# Mutating a minibinder against a bacterial Aha1-like domain

The target was a bacterial protein containing an Activator of Hsp90 ATPase homologue 1/2-like C-terminal domain. Its binding site combined a patch of β-strands with neighbouring loops and a helix. Every structure and binding effect described here was computed, and none was measured.

Target sequence: MMSNSHAIHAEPLRLTRELKAPRQLVFEAWTQPEHLQNWMFPKQGFACEYVSVDIRAGGSSLHKMTTPSGYEMWLLTQYEVVSPPDRLVFRQYSSNTAGEIVPNTQISNWPPEIRATVTLEEVGDKTKLAFIWEPINPTAEEAEAFEAARDQHGQGWGGGLNQLELYLGNVSKQ

Starting binder, 65 residues: SELTEEEKKLVEEAVDDALTLVRAGFFDVSSVFSPVFSFFKSYSKDPKTAQKMFDAFLRKFYSRQ

Predicted structure:
Amino acid sequence: MMSNSHAIHAEPLRLTRELKAPRQLVFEAWTQPEHLQNWMFPKQGFACEYVSVDIRAGGSSLHKMTTPSGYEMWLLTQYEVVSPPDRLVFRQYSSNTAGEIVPNTQISNWPPEIRATVTLEEVGDKTKLAFIWEPINPTAEEAEAFEAARDQHGQGWGGGLNQLELYLGNVSKQ
Amino acid sequence: SELTEEEKKLVEEAVDDALTLVRAGFFDVSSVFSPVFSFFKSYSKDPKTAQKMFDAFLRKFYSRQ
Repeated sequence: MMSNSHAIHAEPLRLTRELKAPRQLVFEAWTQPEHLQNWMFPKQGFACEYVSVDIRAGGSSLHKMTTPSGYEMWLLTQYEVVSPPDRLVFRQYSSNTAGEIVPNTQISNWPPEIRATVTLEEVGDKTKLAFIWEPINPTAEEAEAFEAARDQHGQGWGGGLNQLELYLGNVSKQ
Repeated sequence: SELTEEEKKLVEEAVDDALTLVRAGFFDVSSVFSPVFSFFKSYSKDPKTAQKMFDAFLRKFYSRQ
């Protein structure tokens, strides 16, 4: 790589949650489809079904998200790191039903690849979750497009983390 | 010529879902209307209903932004 001192940077989306659940359970909620299907959506009333699952470094998963009105969309997740009990790194894309990546956004210059990093820290009997979402090697135009729409798109991940919090609250009472 | 009460409920649900999807990063503002119109076509019985759903979405989207 030539002069990395001139690399283009985009301000990442950063979200945190303090979850009332043991770290191992939080990690399982991110890596087991029987958990994922209960929370991997932005809002109550959505449905989620995992149809192909290989959650490991270098693996992928394919899931369908269905809105309350029945609109279906497909998502491919490619995993870079799956490190129990505390670290998950992945890229998520819109796909067709065959798991082929398709364009999701109409935003000019939207980065084609965005990395999500989840880290989990034990805090007493709770877990501190940090979520970082940032484009991979963006052009200057891609970094600008990302920053302009980052907070808007962060509402979806923020919604998903809210669903995780609700889900874990119910599971922990069992 | 008018939407039935059941069609009005379906329009409201579809518009709310589309707004949720846009806010979750699946559409951009400048281009959202083509995919949103296609979304409404999948639930309507005729082009007039799809157009009415789309117009309602535009009004709701702009009034809530």

The starting binder engaged mainly through helix 1. Its D17 hydrogen-bonded to target T67 and S69, while T20, L21, R23 and A24 lay against the site. In the following loop, binder F26 rested on target M65, M73 and L75. Each variant was made from the best design so far, the incumbent, and compared with it.

## 1. D28H + P35Y + F39V

Against the starting design, D28H + P35Y + F39V lost on predicted binding. Binder D28, in the loop, had only grazed target Q106, and P35 and F39 in helix 2 had no consistent contacts. The variant could not be placed reliably, and the old contacts did not explain the loss.

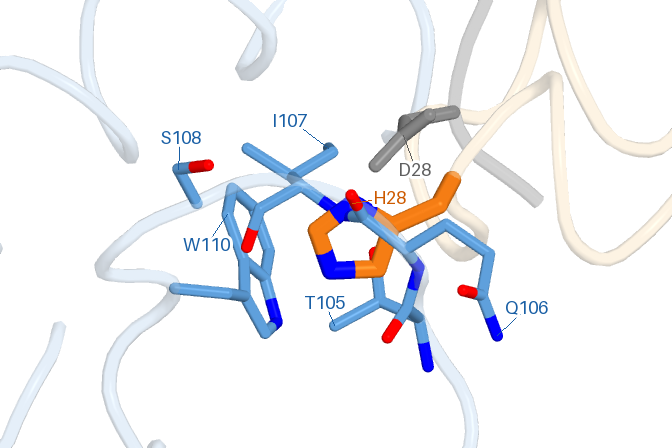
D28H on the earlier design's pose, near target Q106 and W110, with the old side chain gray, the new one orange and target residues blue. Dashes in these pictures mark polar contacts in a single prediction; the text follows the consensus of the predictions, so the two can differ.

## 2. D17S + G25Q

D17S + G25Q left the binder's predicted hold looser, and its pose uncertain. Serine may have been too short to keep the bonds from binder D17 to target T67 and S69. Glutamine also added bulk at loop residue G25, close to target N104 and H153, so either mutation could have been responsible.

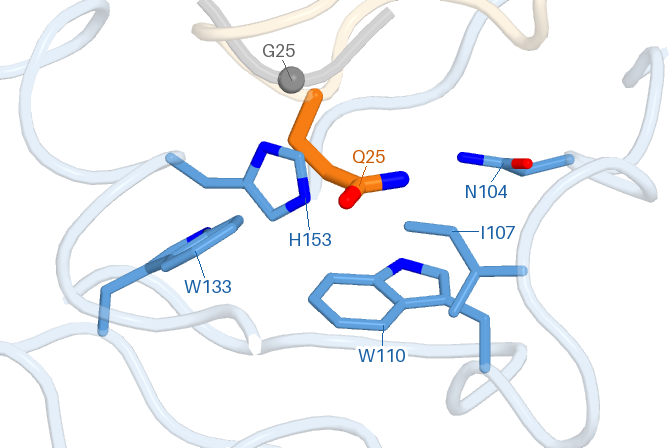
G25Q beside target N104, W110 and H153.

## 3. T20E + D28M + F39V

For predicted binding, T20E + D28M + F39V was strongly detrimental. Binder T20 had fitted against target P42, K43 and F46. A long, charged glutamate might suit that partly nonpolar spot poorly despite the lysine, but with no dependable pose and two other mutations, this remained a guess.

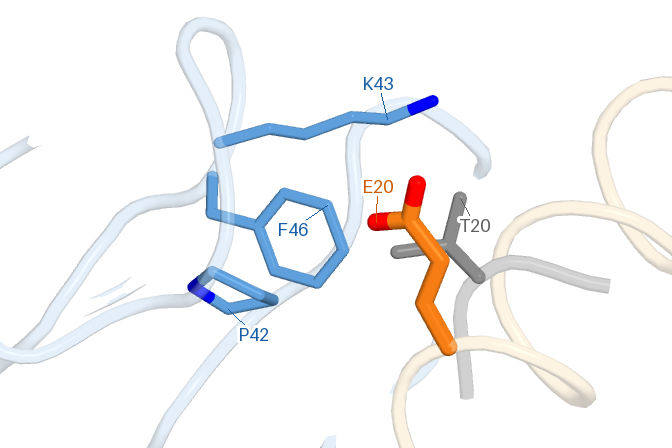
T20E with target P42, K43 and F46.

## 4. A24G + D28T

Between A24G + D28T and the incumbent, the predicted advantage went to the variant, which became the new incumbent. Binder A24 had leaned on target P42, whereas G24 lightly brushed H153, G156 and W157. Binder T28 now rested on target N104.

The whole pose shifted. The backbone at binder A14 and A18 gained hydrogen bonds to target Y71, and D17 settled against that ring. Binder T20 lost target K43, L21 lost T67, and R23 lost Q155. Removing a methyl group and a charge may have let helix 1 reseat, though neither mutation was tested alone.

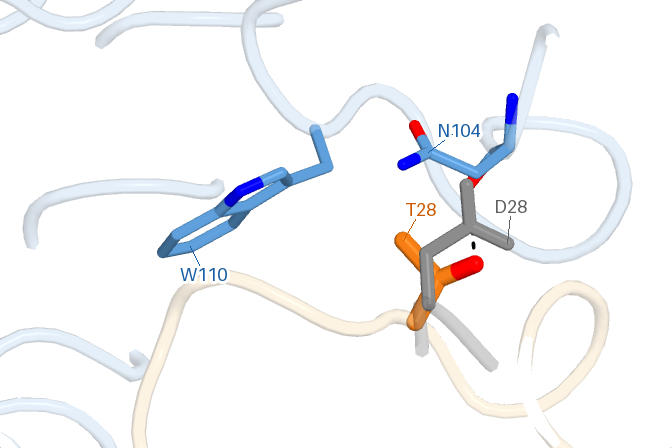
D28T near target N104 and W110, with the old binder superposed on the new pose.

## 5. F26D + S34N + P35F

F26D + S34N + P35F loosened the modelled grip considerably. In the shifted pose, binder F26 had nestled against target L75, Q92 and W157, but aspartate barely reached W157. In helix 2, residue 34 stayed clear of the target, and F35 met target M73 as proline had. Trading an aromatic ring for a short carboxylate in a largely hydrophobic pocket was the likeliest cause.

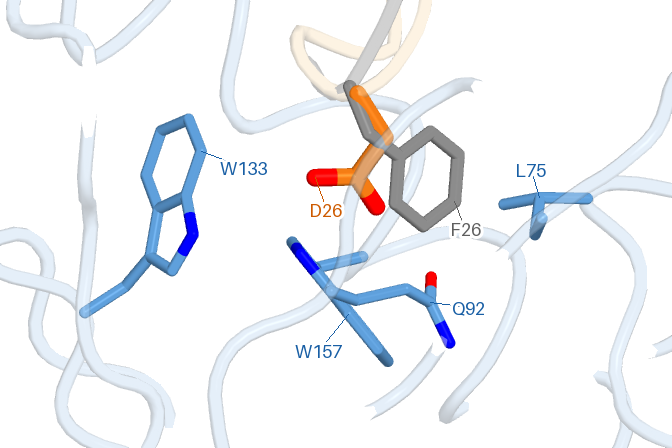
F26D among target L75, Q92, W133 and W157.

## 6. L10F + A14V + F26Y

L10F + A14V + F26Y was about neutral for predicted binding, and the incumbent stayed. Binder residue 10, in helix 1, skimmed target S69 either way. Binder V14 pressed against target Y71, where A14 had made a backbone hydrogen bond. Binder Y26 kept target L75 and W157 and exchanged Q92 for M65, suggesting that the pocket tolerated another aromatic ring.

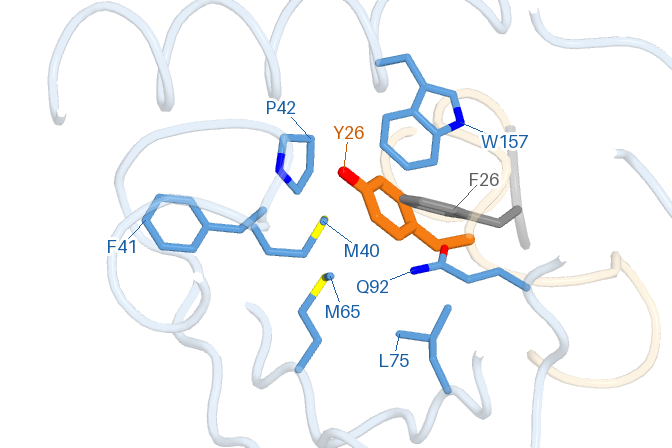
F26Y with target M65, L75, Q92 and W157.

## 7. E13T + R23K

Set against the incumbent, E13T + R23K was a predicted tie and was not kept. Both sites were in helix 1. Threonine only grazed target S69, as glutamate had, and lysine kept arginine's positive charge and its contact with target Q152. Binder L10 gained contact with target S69 without evident benefit.

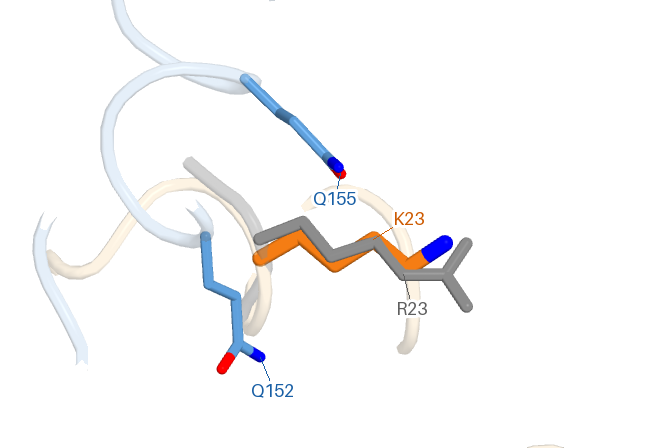
R23K beside target Q152 and Q155.

## 8. E13T + P35A + F39H

E13T + P35A + F39H made the predicted hold much tighter, and all three were carried forward. Binder T13 now sat against target P68 and S69. Residue 35 moved from target M73 to Y71. Like phenylalanine, H39 lay on target G70 and Y71, but it hydrogen-bonded to the S69 backbone. Binder L10 also met target S69, and the V29 backbone bonded to target Q106.

Since E13T had been part of a tie, the helix 2 mutations were the likelier contributors. Alanine restores a backbone NH that proline lacks and may have steadied the helix, while histidine offered a polar partner to the target's turn.

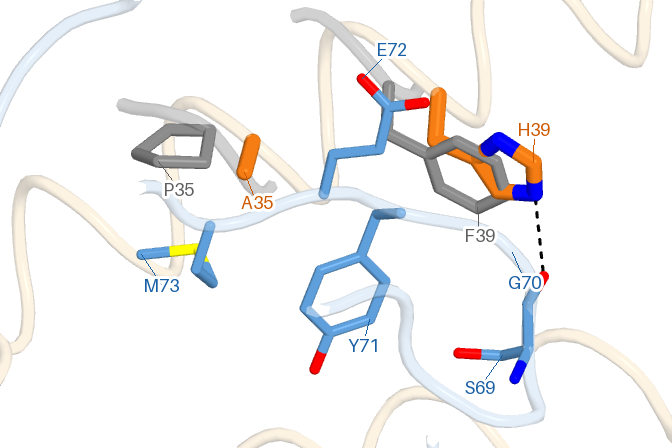
F39H and P35A along target S69, G70, Y71 and M73.

## 9. K8L + L10F

K8L + L10F was detrimental to modelled binding. Binder residue 8 made no lasting target contact in either form. L10 had rested on target S69, which the stiffer phenylalanine only skimmed. Binder L21 gained target T67, while T28 lost Q106. L10F had been part of a tie when leucine itself barely reached S69, so there may now have been more to lose.

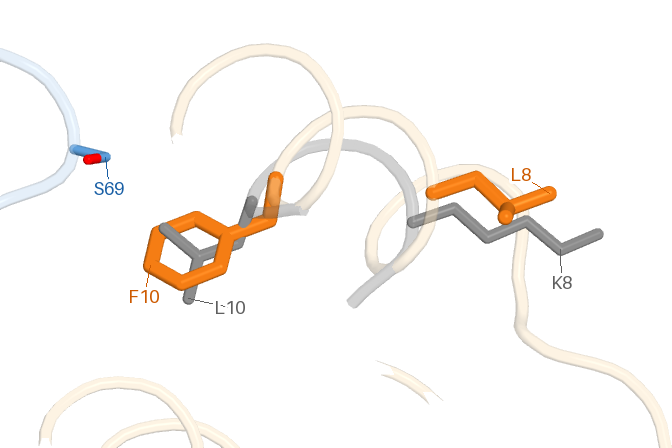
L10F and K8L, shown with target S69.

## 10. D17Y + H39Y

Compared with D17Y + H39Y, the incumbent had a large predicted advantage, and the variant had no trustworthy pose. Binder D17 had bonded to target T67 and S69, and H39 to the S69 backbone. Two bulky tyrosines probably could not reproduce those close polar contacts around one small turn.

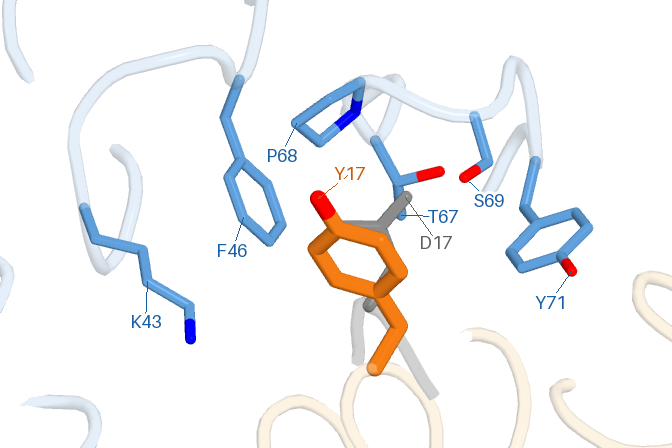
D17Y near target T67, P68, S69 and Y71.

## 11. L21V + G25S + H39N

L21V + G25S + H39N left the computed hold far looser, with the binder's position unresolved. Binder L21 had spanned target F46, Y71 and M73, and the G25 backbone had bonded to target N104. Valine has less reach, serine restricts the loop, and asparagine lacks the ring that H39 laid on target Y71. Any of these could have contributed.

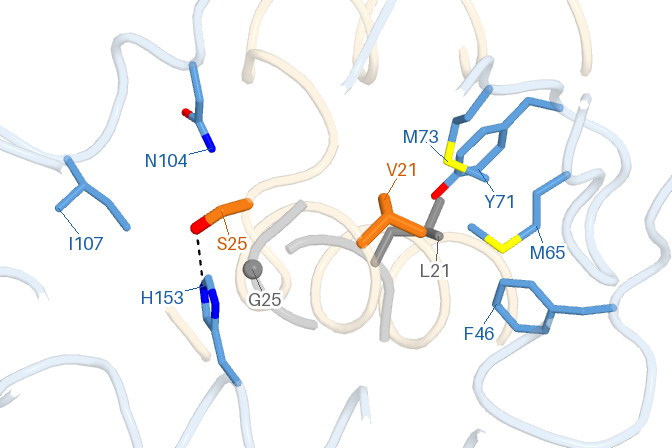
L21V and G25S with target F46, Y71, M73, N104 and H153.

## 12. F27M + A35P

For binding, F27M + A35P was predicted to be very harmful. Binder loop residue F27 had covered target M73, L75 and S94, whereas methionine met only Y71. Proline at 35 still touched target Y71, but the backbone bonds from binder A14 and A18 to that tyrosine disappeared, as did L10's contact with target S69. Losing the flat ring and restoring a helix proline could both have unsettled the fit.

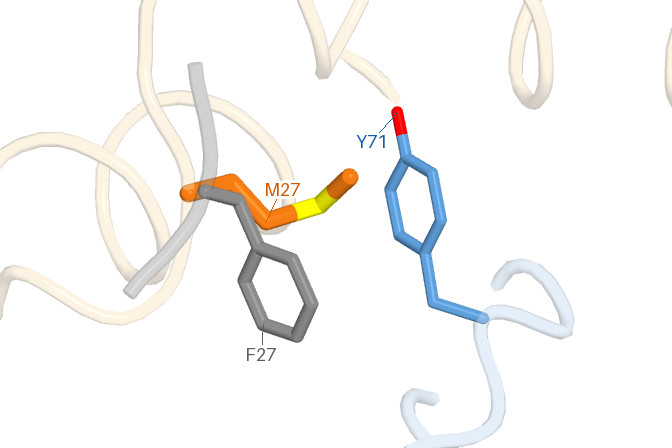
F27M beside target Y71, with the old binder superposed on the new pose.

## 13. F26Y + H39L

F26Y + H39L beat the incumbent on predicted binding and replaced it. Binder Y26 retained target L75, Q92 and W157, reached W133, and hydrogen-bonded to both tryptophans. L39 gave up the bond to the target's S69 backbone but fitted against S69, G70 and Y71. Binder F27 added target M65 and W74, while V29 lost its bond to target Q106.

Tyrosine had formed neither tryptophan bond in variant 6, so any benefit from its hydroxyl probably depended on the surrounding design.

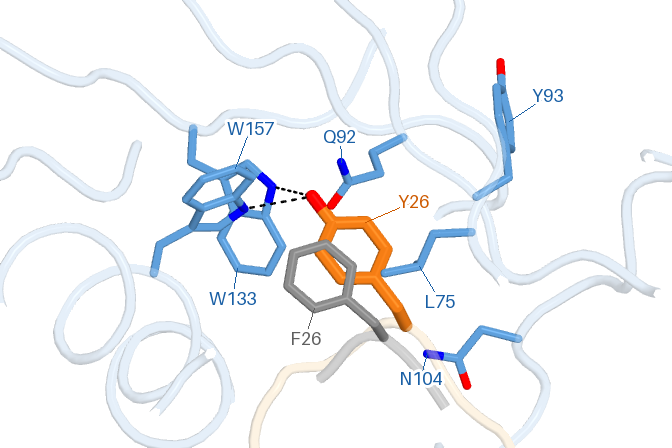
F26Y among target L75, Q92, W133 and W157.

## 14. L10F + L39H

L10F + L39H slackened the predicted grip sharply. Binder H39 recovered its bond to the target's S69 backbone, but F10 again barely reached S69. Binder T13 came off target P68 and S69, and G25 lost its bond to target N104. The larger ring may have nudged helix 1 away, although the histidine could have shared the blame.

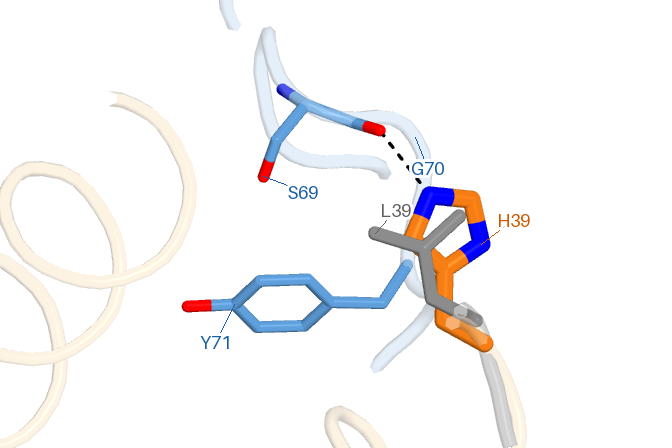
L39H at target S69, G70 and Y71.

## 15. R23K + L39H

R23K + L39H was unfavorable for computed binding. Binder residue 23 only brushed the target helix around Q152 in either form, and H39 again bonded to the S69 backbone. Binder G24 gained a backbone bond to target G156, but L21 lost target M73, and V22 and G25 lost bonds to H153 and N104, respectively. Because R23K had appeared in a tie, suspicion fell on replacing leucine.

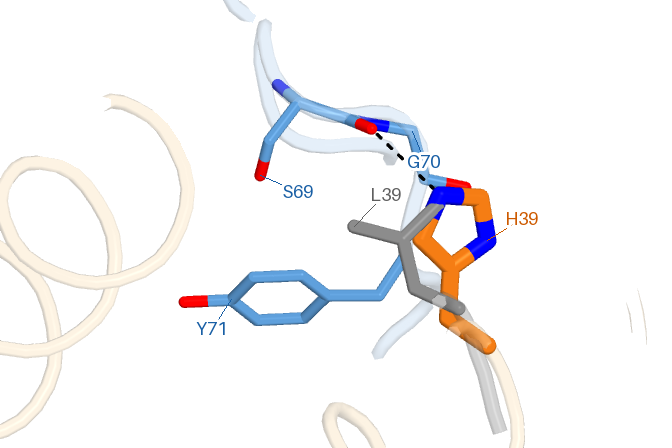
L39H against target S69, G70 and Y71.

## 16. V36A + L39F

In V36A + L39F versus the incumbent, the predicted advantage lay with the incumbent. Binder residue 36, in helix 2, still touched target Y71, and residue 39 still met S69, G70 and Y71. These unchanged partners did not explain the loss, though alanine may have covered the tyrosine less fully, or phenylalanine fitted less snugly.

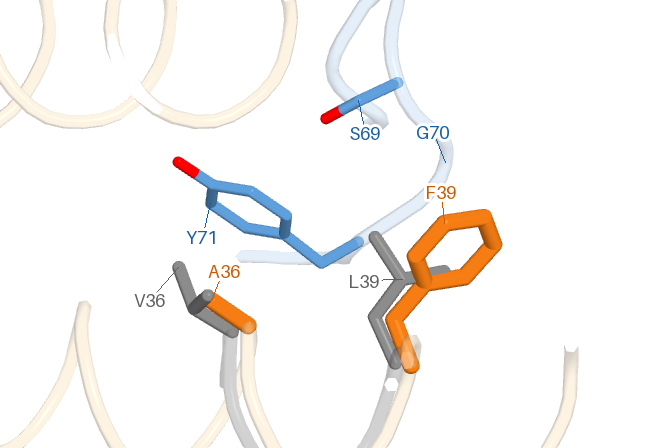
L39F and V36A beside target S69, G70 and Y71.

## 17. E12D + R23K + L39H

E12D + R23K + L39H left the expected hold looser. Binder residue 12, in helix 1, stayed out of the interface, and K23 and H39 behaved as in variant 15. Binder G24 and G25 gained backbone bonds to the target helix, but V22 and G25 again lost those to target H153 and N104, and Y26 lost target Q92. Every return to histidine had lost, suggesting that leucine suited this background better, although L39H was never tested alone.

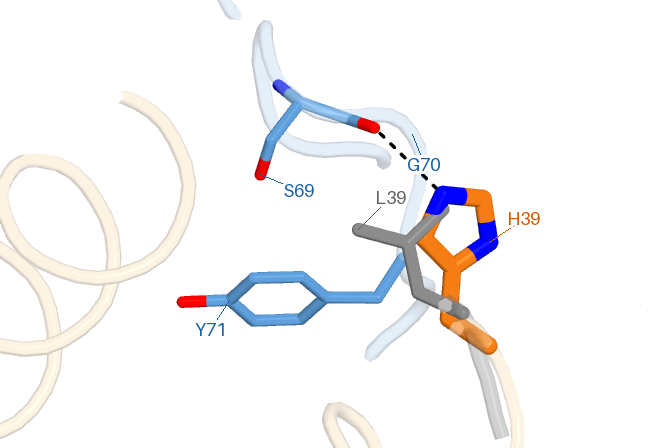
L39H with target S69, G70 and Y71.

## What the target wanted from a binder

The best design was variant 13, which differed from the start by E13T + A24G + F26Y + D28T + P35A + F39L. It was predicted to bind far better than the starting design, with a confidently modelled interface.

Final sequence: SELTEEEKKLVETAVDDALTLVRGGYFTVSSVFSAVFSLFKSYSKDPKTAQKMFDAFLRKFYSRQ

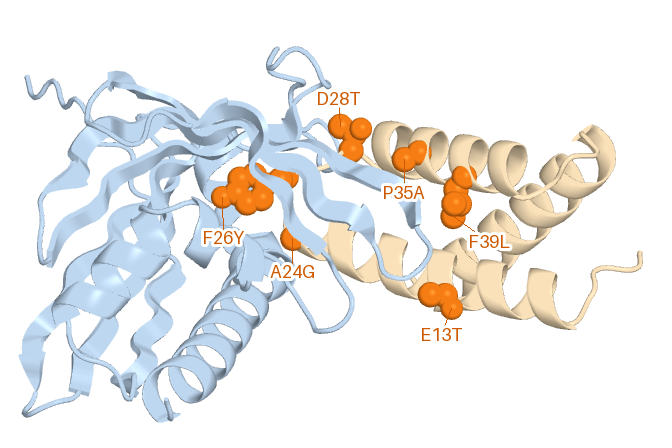
The final complex, with the target pale blue, the binder pale orange and side chains that differ from the start as orange spheres.

The predictions favored two aromatic residues in the binder's loop. Y26 reached target L75 and bonded to W133 and W157, while F27 spread over M65, M73 and their neighbours. Beside them, glycines at 24 and 25 and threonine at 28 accompanied the best fit.

Along helix 1, they favored a short hydrogen-bonding aspartate at 17 for target T67 and S69, threonine at 20 for P42, K43 and F46, and leucine at 21 for F46, Y71 and M73. Binder L10 and T13 lined the target's turn at S69. Target Y71 lay between both helices, bonding to the backbone at binder A14 and A18 and meeting the modest nonpolar side chains of V32, A35, V36 and L39.

The predictions argued against a carboxylate at 20 or 26, losing the ring at 27, replacing D17, and, once the helices were seated, phenylalanine at 10 or proline at 35. Since mutations always came in groups, these preferences were inferences from combinations.